User: I have an antibody Fv designed against a DUF2538 family protein from an unclassified Paenibacillus.

Target: MYFYNEYHQFNFHVMLEKYPIAQQNAEYRVACYIVAHPEIYEKATRKSWENIFDEWMDTEDFSRGIQLLIDLGLHLYGGGFHRFDLLYGIETWDIGNYSVFKQACEIRKSFA

Starting design: VH: EVQLVESGGGLVKPGGSLKLSCAASGFKVGKYLMSWVRQTPEKRLEWVAMISARENDGYYPDSVKGRFTISRDNAKNTLYLQMSSLRSEDTAMYYCARLLANGVVAYWGQGTLVTVSS VL: DIQMTQSPASQSASLGESVTITCLASQTISFRLAWYQQKPGKSPQLLIYAAVLLKDGVPSRFSGSGSGTKFSFKISSLQAEDFVSYYCQQNYNKPLTFGGGTKLEIK

Here is the predicted structure of the unmutated complex.
């Protein structure tokens, strides 16, 4: 499994402990993987939250590339209730974040 | 604290129109999935409208499509439901709702009553 | 459209007993099911989401189980305030649909 860095991997384990359903559910697993990204996780954990995609989404600022990873997570988690611009994501992400995108797709596929 | 307060309900004759309002506080309505859910006199819960986060795409079940329009005013932090061509079966308590990203109805207002009667 | 068949429509029970409410989906909905409580004169309130996850602040006597098409909601050690109405909701596809409800009455 690909991780952006060692903090991404550590954060993912913490997210799986917080949301054990992610061990059985691809939608929750991919959401945990995306939110575990260091640049997302650091800001998301500044607030107490119950839901994976919660209040931190509208109270924190993210770079365009990171916002596109959040949008990807919302799309894969929410079953298409949220728009995602794949071409814009591919053109914006560096190689590390592009690899996060590919891994997120593989996680979501694993139970489809 | 998330609060949703509906207003604009009342008595209306069949074929009439009403516009419901939902004043939101504690969050920005433009950043979340928002919805209207109604409860009939028979206590059935029915989803009647959804508006997408960050975009203004409205979604409706066939029972109200073409008659109801969901919209929001982000400057006023207010959600709306414009209802037209009202029928007796539209009689219900109408709840404003904020949804989780995956469509779970997480926060409900107190409701506003709409009665459609001759 | 996904039909949610909730049973029973009403149930009588005594304080301290346990009850189970069932929702059947007309197609698989994975874990995308929520349970709501509605007290008389109040709006519904979310209790359980993702079939099994308790909303923060909800007492542990409430639980949910199931996936796919069959889902159960259980209340253990019934308290006086639990004798109200309950609904399931699928969040798999539009249109979002609810079960017909269950009214829980004290015996």
């Amino acid at each position: 499994m690909y991780f952006y860095n060692e903090y991404h991997q550590f954060n993912f384990h913490v997210m799986l402990e917080k949301y054990p359903i992610a061990q059985q559910n691809a939608e929750y697993r991919v959401a945990c993987y995306i939110v575990a990204h260091p640049e997302i996780y650091e800001k998301a954990t500044r607030k107490s939250w119950e839901n994976i995609f919660d209040e931190w989404m509208d109270t924190e600022d993210f770079s365009r590339g990171i916002q596109l990873l959040i949008d990807l997570g919302l799309h894969l988690y929410g079953g298409g209730f949220h728009r995602f611009d794949l071409l814009y994501g591919i053109e914006t992400w560096d190689i590390g974040n592009y690899s996060v995108f590919k891994q997120a797709c593989e996680i979501r596929k694993s139970f489809a | 604290e998330v609060q949703l307060v509906e207003s604009g309900g009342g008595l209306v004759k069949p074929g009439g129109s009403l516009k419901l309002s939902c004043a939101a506080s504690g969050f920005k309505v433009g950043k979340y999935l928002m919805s209207w859910v109604r409860q009939t006199p028979e206590k059935r819960l029915e989803w009647v409208a959804m508006i997408s986060a960050r975009e203004n795409d409205g979604y409706y079940p066939d029972s109200v499509k073409g008659r109801f329009t969901i919209s929001r005013d982000n400057a006023k932090n207010t959600l709306y439901l414009q209802m037209s061509s009202l029928r007796s079966e539209d009689t219900a308590m109408y709840y404003c709702a904020r949804l989780l990203a995956n469509g779970v109805v997480a926060y409900w207002g107190q409701g506003t009553l709409v009665t459609v009667s001759s | 459209d996904i039909q949610m068949t909730q049973s029973p429509a009403s149930q009588s029970a005594s304080l301290g007993e346990s009850v189970t409410i069932t929702c059947l989906a007309s197609q698989t909905i994975s874990f995308r099911l929520a349970w709501y409580q509605q007290k008389p004169g109040k709006s519904p309130q979310l209790l359980i989401y993702a079939a099994v996850l308790l909303k923060d602040g909800v007492p542990s006597r409430f639980s949910g189980s199931g996936s796919g098409t069959k889902f159960s909601f259980k209340i253990s050690s019934l308290q006086a305030e639990d004798f109200v109405s309950y609904y399931c909701q699928q969040n798999y596809n539009k249109p979002l649909t609810f079960g017909g409800g269950t009214k829980l009455e004290i015996k």

How does it sit on the target?

Reply: All structures and outcomes here come from computational predictions of the interface, not from measurements. Binder residues carry H: or L: for the heavy or light chain, target residues have no prefix, and numbering is sequential along each chain.

In the heavy chain, H:K31 and H:Y32 of CDR-H1 rest against D58, while CDR-H3 reaches N51, Y77 and H82. H:L33, H:M50 and L:K94 gather around F81, an aromatic loop residue. In the light chain, L:R32 forms a salt bridge with E27 and a hydrogen bond to the Y77 backbone, L:F31 lies against I21, and L:A50 and L:L53 meet Y28.

User: What happens with H:A106W and L:L53I?

Reply: This mutant is predicted to be advantageous and becomes the incumbent, the best design so far and the base for further changes. H:A106 in CDR-H3 has no consistent partner, whereas the broad tryptophan ring reaches E50 and N51. In CDR-L2, L:I53 leans on I21 where leucine met Y28. H:L33 and H:A101 lose contacts with H82. The surface covered by tryptophan may outweigh that loss, though neither change is tested alone.

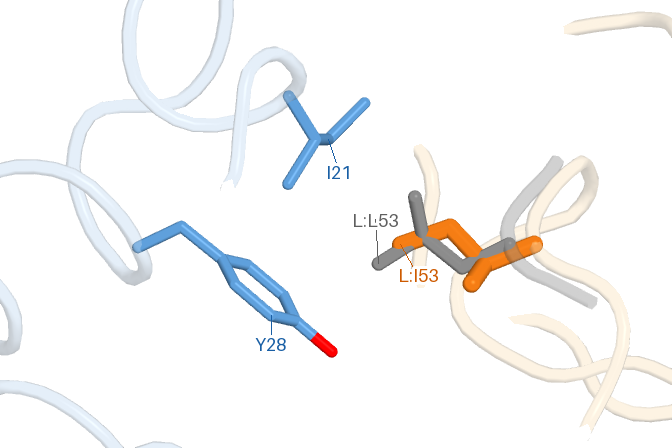
L:L53I beside target I21 and Y28, with the old side chain gray, the new one orange and target residues blue. Here and below, any dashes link polar atoms that lie close in one sampled model; the discussion ignores those that don't recur across predictions.

User: And H:G103M, H:W106Y and L:R32V?

Reply: These are predicted to be severely damaging. The mutant cannot be placed reliably on the target, so its contacts are unknown. Valine cannot reproduce the bonds from L:R32 to E27 and Y77, tyrosine offers E50 and N51 a smaller ring, and methionine may crowd the spot where H:G103 grazes F81. Any of these could contribute.

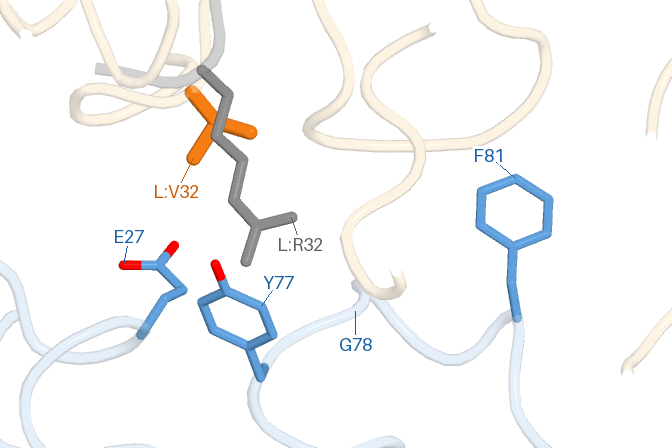
L:R32V with target E27, Y77, G78 and F81.

User: How about H:F27Y, H:W106H, L:S30T and L:K94W?

Reply: The combination is predicted to be damaging. Histidine only brushes N51, giving up the tryptophan's hold on E50 and N51, which is a plausible cause. H:Y27 and L:T30 stay peripheral, and L:W94 meets F81 as lysine does. H:L33 and H:A101 regain their H82 contacts, without rescuing the mutant.

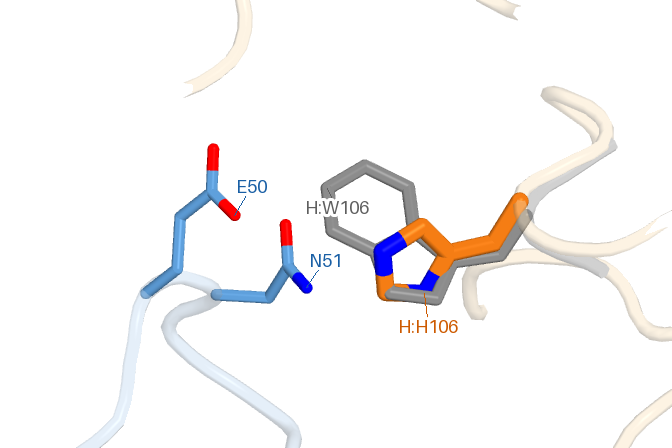
H:W106H with target E50 and N51.

User: What do L:K55Y and L:L96I do?

Reply: They are predicted to be damaging, for reasons the contacts leave unclear. L:Y55 remains at the fringe of E50, and L:I96 in CDR-L3 lies against F81 just as leucine does.

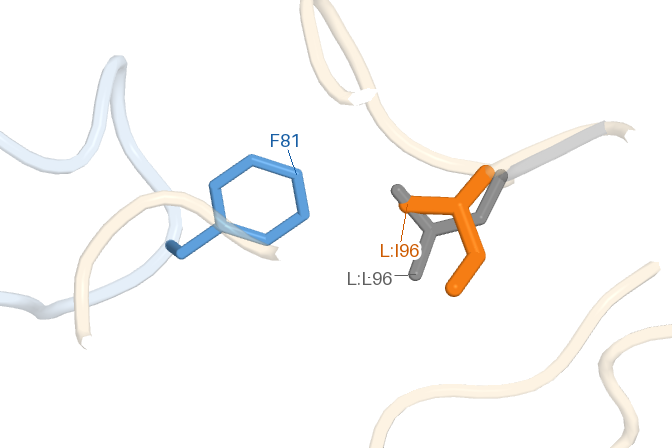
L:L96I next to target F81.

User: What about L:R32Y with L:K94I?

Reply: This pair is predicted to be strongly damaging. L:I94 keeps the F81 contact. L:Y32 in CDR-L1 still rests against E27, but both the salt bridge and the hydrogen bond to the Y77 backbone disappear. That suggests covering this acidic spot is a poor substitute for bonding to it.

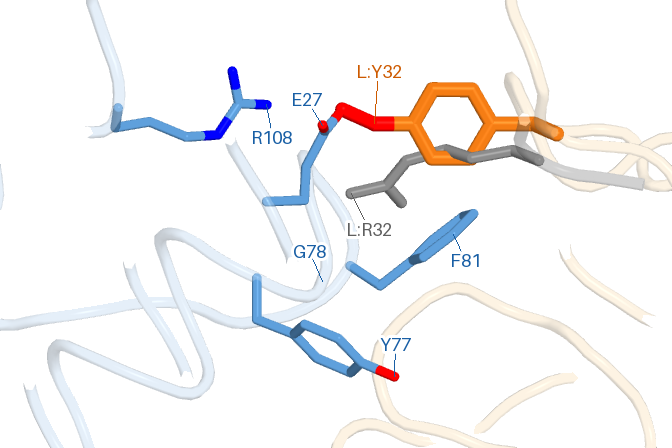
L:R32Y among target E27, Y77, G78, F81 and R108.

User: And H:L100F with L:K94N?

Reply: The prediction is that they are damaging. H:F100 in CDR-H3 keeps N51 and adds Y77, L:N94 still meets F81, and H:A101 gains contact with H82. Nothing there explains the decline, but added contact evidently does not guarantee a better design.

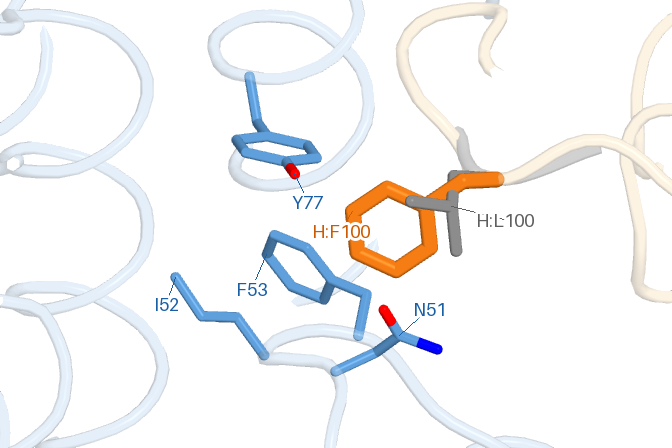
H:L100F with target N51, I52, F53 and Y77.

User: How do H:D57G and H:N102Q fare?

Reply: Together they are predicted to be advantageous, giving a new incumbent. H:N102 in CDR-H3 engages only Y77. Glutamine, one methylene longer, stays against that residue while hydrogen bonding to its backbone and to E27 and Y28. Glycine in CDR-H2 gives up a salt bridge from H:D57 to R83, and elsewhere H:Y32 picks up M57 and the D54 backbone. The amide's longer reach probably helps, although the two changes cannot be separated.

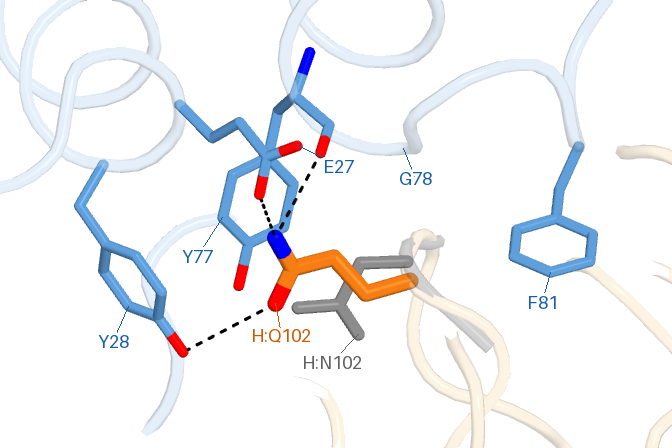
H:N102Q with target E27, Y28, Y77, G78 and F81.

User: What comes of H:A101L and L:N93T?

Reply: They are predicted to be badly damaging. Leucine in CDR-H3 trades the alanine's Y77 contact for F53, L74 and H82, and L:T93 loses a faint touch on F81. Meanwhile, polar links break between H:Q102 and E27, H:R98 and target E55, and H:Y32 and D54. The extra bulk may push neighboring residues out of position.

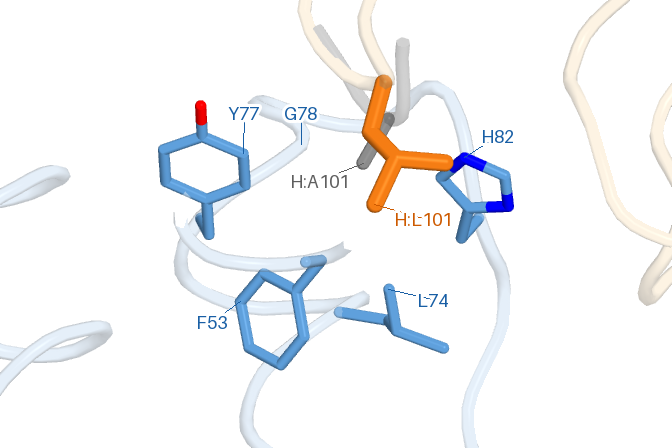
H:A101L amid target F53, L74, Y77, G78 and H82.

User: Consider H:G57D, H:L100T, H:G103A and L:V52I.

Reply: This set is predicted to be advantageous, and all four changes pass into the incumbent. The methyl of H:A103 settles against F81, which glycine only grazes, and L:I52 reaches I21 where valine has no lasting contact. H:T100 keeps N51, while the restored H:D57 merely skims R83. H:E55 gains a salt bridge to R83, though H:Y32 lets go of D54 and M57. Small nonpolar additions beside nonpolar target residues are a reasonable explanation, but the credit is shared.

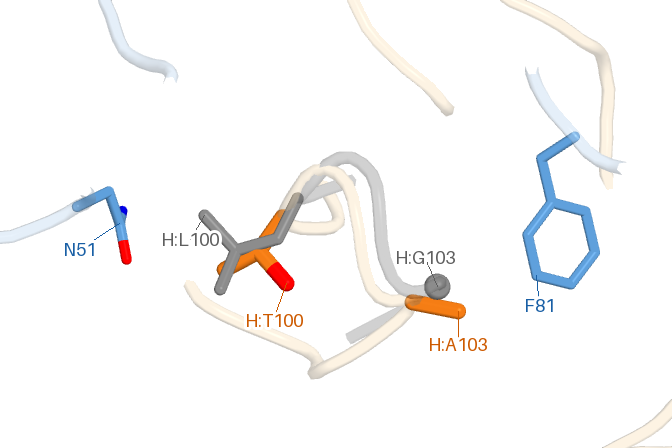
H:L100T and H:G103A with target N51 and F81.

User: What about H:S52T and H:D57E?

Reply: These CDR-H2 changes are predicted to be tolerated, with no real gain, so the incumbent stays. Threonine, like serine, hardly reaches F81. H:E57 forms a salt bridge with R83 as H:E55 loses its own, so one acid seems simply to replace another.

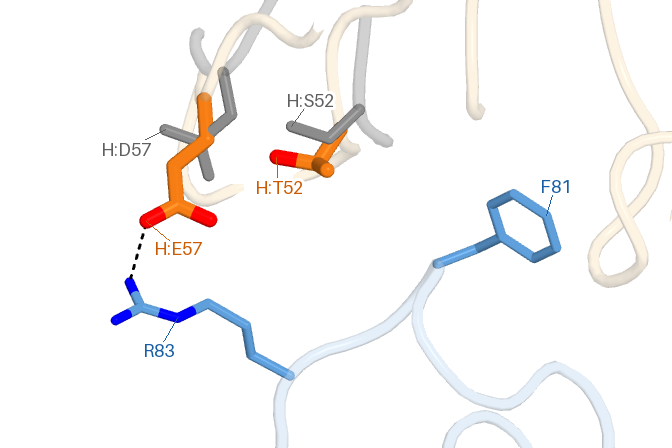
H:D57E and H:S52T near target F81 and R83.

User: And H:K28T, H:S52T and L:K94V?

Reply: That mutant is predicted to be advantageous and takes over as incumbent. H:K28 has no stable partner, but H:T28 hydrogen bonds to D58 through both its backbone and its hydroxyl, good donors for a carboxylate. H:K31 adds a salt bridge to D58 and a hydrogen bond to its backbone. Around F81, H:T52 and H:Y59 move into contact as L:V94 and H:A103 fall away, and H:E55 loses its bridge to R83. Since H:S52T also appears in the preceding neutral pair, the D58 network is the likelier source of the gain, though L:K94V may contribute.

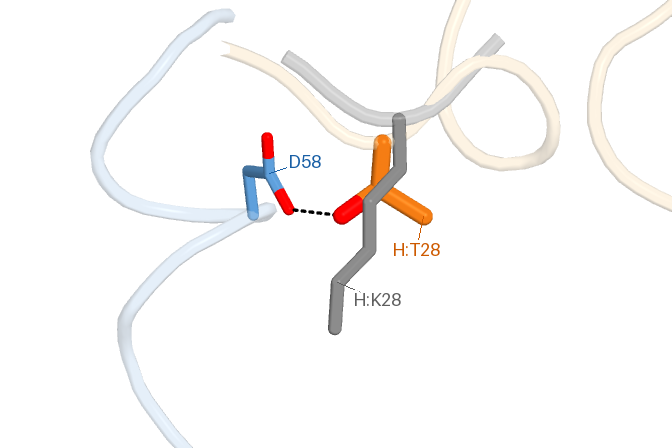
H:K28T beside target D58.

User: What is the effect of H:Q102F, L:Y49R and L:K55R?

Reply: It is predicted to be severely damaging. H:F102 lies against F53 and Y77 but cannot supply the glutamine's hydrogen bonds to E27 and the Y77 backbone. In the framework, L:R49 bonds to E50 and N51, which tyrosine only skirts, while L:R55 stays marginal. H:T28 also loses its backbone bond to D58. The new polar contacts apparently fail to make up for those lost.

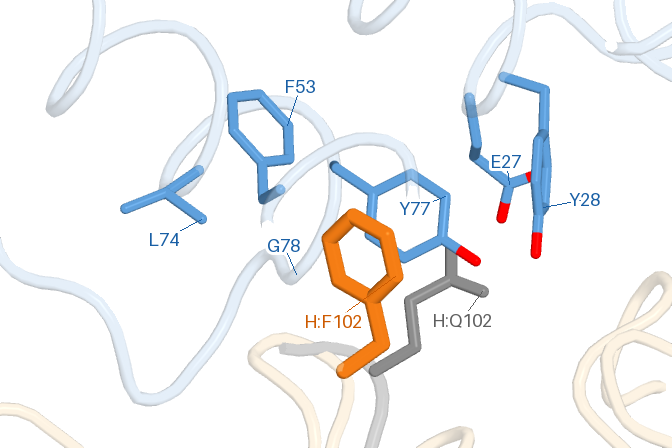
H:Q102F with target E27, Y28, F53, L74, Y77 and G78.

User: How about L:R32K, L:Y49R, L:A50G and L:I53D?

Reply: Collectively they are predicted to be damaging. Lysine preserves the E27 salt bridge but loses the hydrogen bonds that arginine's forked guanidinium group makes to the Y77 and G78 backbone. L:G50 loosens the Y28 contact, and charged L:D53 leaves nonpolar I21. L:R49 again bonds to E50 and N51. Several losses coincide, so none can take the blame alone.

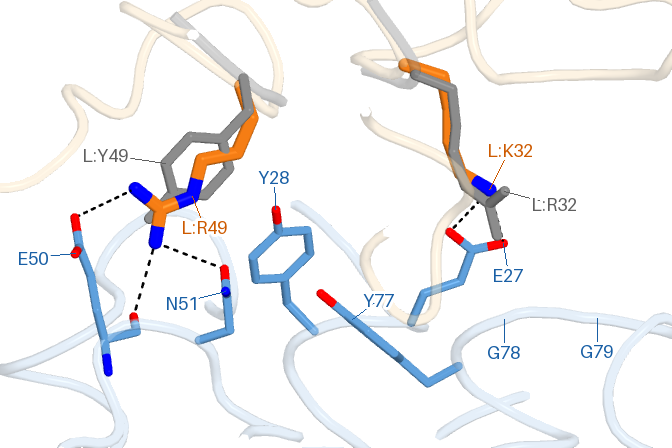
L:Y49R and L:R32K with target E27, Y28, E50, N51, Y77 and G78.

User: And L:I52L with L:D56E?

Reply: The pair is predicted to be tolerated, about level with the incumbent, and is not carried forward. Leucine eases away from I21. Glutamate, like aspartate, sits close to the like-charged E50 and hydrogen bonds to it through the binder's backbone, so the longer side chain probably alters little.

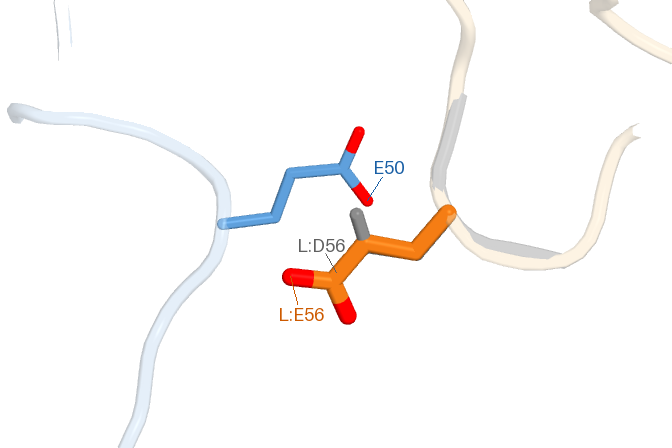
L:D56E next to target E50.

User: What do H:K31Y and H:R54K bring?

Reply: They are predicted to be tolerated but neutral, leaving the incumbent in place. Tyrosine gives up the lysine's polar bonds to D58 and lies across M57 and D58, perhaps an even trade. H:K54 in CDR-H2 keeps the arginine's salt bridge with D71, suggesting that either positive side chain serves.

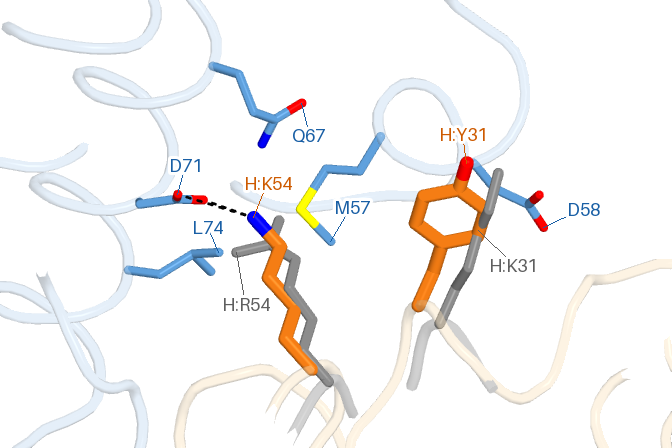
H:K31Y and H:R54K with target M57, D58, Q67, D71 and L74.

User: What about L:R32N and L:Y49S?

Reply: This mutant is predicted to be damaging. Short, neutral asparagine scarcely reaches E27 and drops the bonds to the Y77 and G78 backbone. Serine loses the tyrosine's glancing contacts with Y28, E50 and N51. H:Q102 gains hydrogen bonds to Y28 and Y77, seemingly too little to compensate.

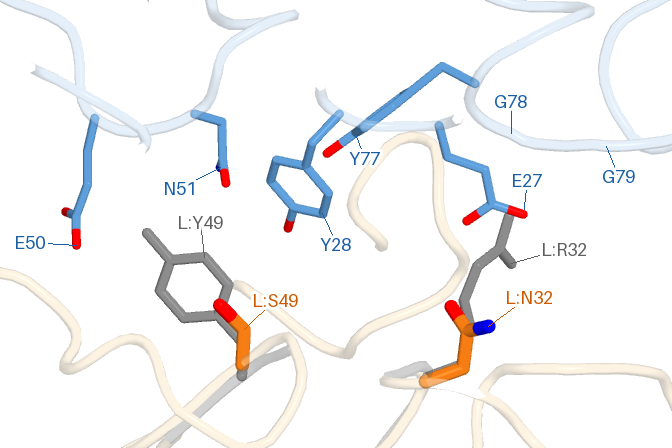
L:R32N and L:Y49S with target E27, Y28, E50, N51, Y77 and G78.

User: Which design comes out best overall?

Reply: The last incumbent does: VH: EVQLVESGGGLVKPGGSLKLSCAASGFTVGKYLMSWVRQTPEKRLEWVAMITARENDGYYPDSVKGRFTISRDNAKNTLYLQMSSLRSEDTAMYYCARLTAQAVVWYWGQGTLVTVSS VL: DIQMTQSPASQSASLGESVTITCLASQTISFRLAWYQQKPGKSPQLLIYAAIILKDGVPSRFSGSGSGTKFSFKISSLQAEDFVSYYCQQNYNVPLTFGGGTKLEIK

It carries H:K28T, H:S52T, H:L100T, H:N102Q, H:G103A, H:A106W, L:V52I, L:L53I and L:K94V, with H:D57 back as it began. Its interface is modelled with confidence, and it is predicted to be far better than the starting design.

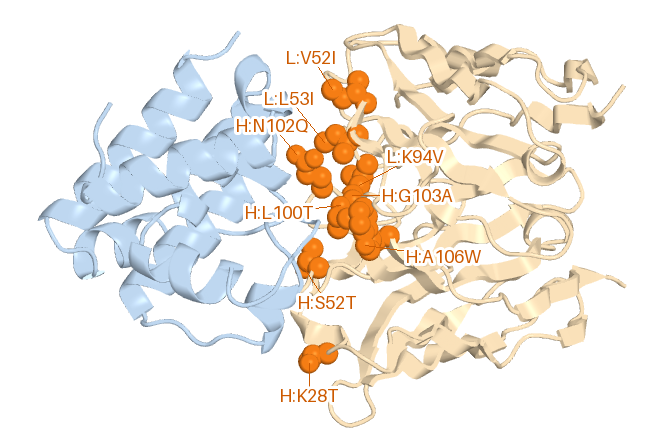
The whole final complex, with the target pale blue, the binder pale orange and side chains that differ from the start as orange spheres.

User: So what does this target want from a binder?

Reply: The predictions favor long hydrogen bond donors that span E27 and the backbone around Y77, as L:R32 and H:Q102 do. Every mutant replacing L:R32 fares worse, even with lysine, though always alongside other changes. They also favor a broad ring at H:W106 against E50 and N51, and a short donor at H:T28 for D58, supported by H:K31 and H:Y32.

Nonpolar surface suits F81, through H:L33, H:M50, H:T52 and H:Y59, and I21, through L:F31, L:I52 and L:I53. The CDR-H2 charges look more flexible, with arginine or lysine facing D71 and aspartate or glutamate facing R83.

As far as grouped changes can show, the predictions argue against bulk at H:T100, H:A101 and H:A103, smaller rings at H:W106, replacing L:Y49, and above all giving up the polar bonds to E27 and the Y77 backbone.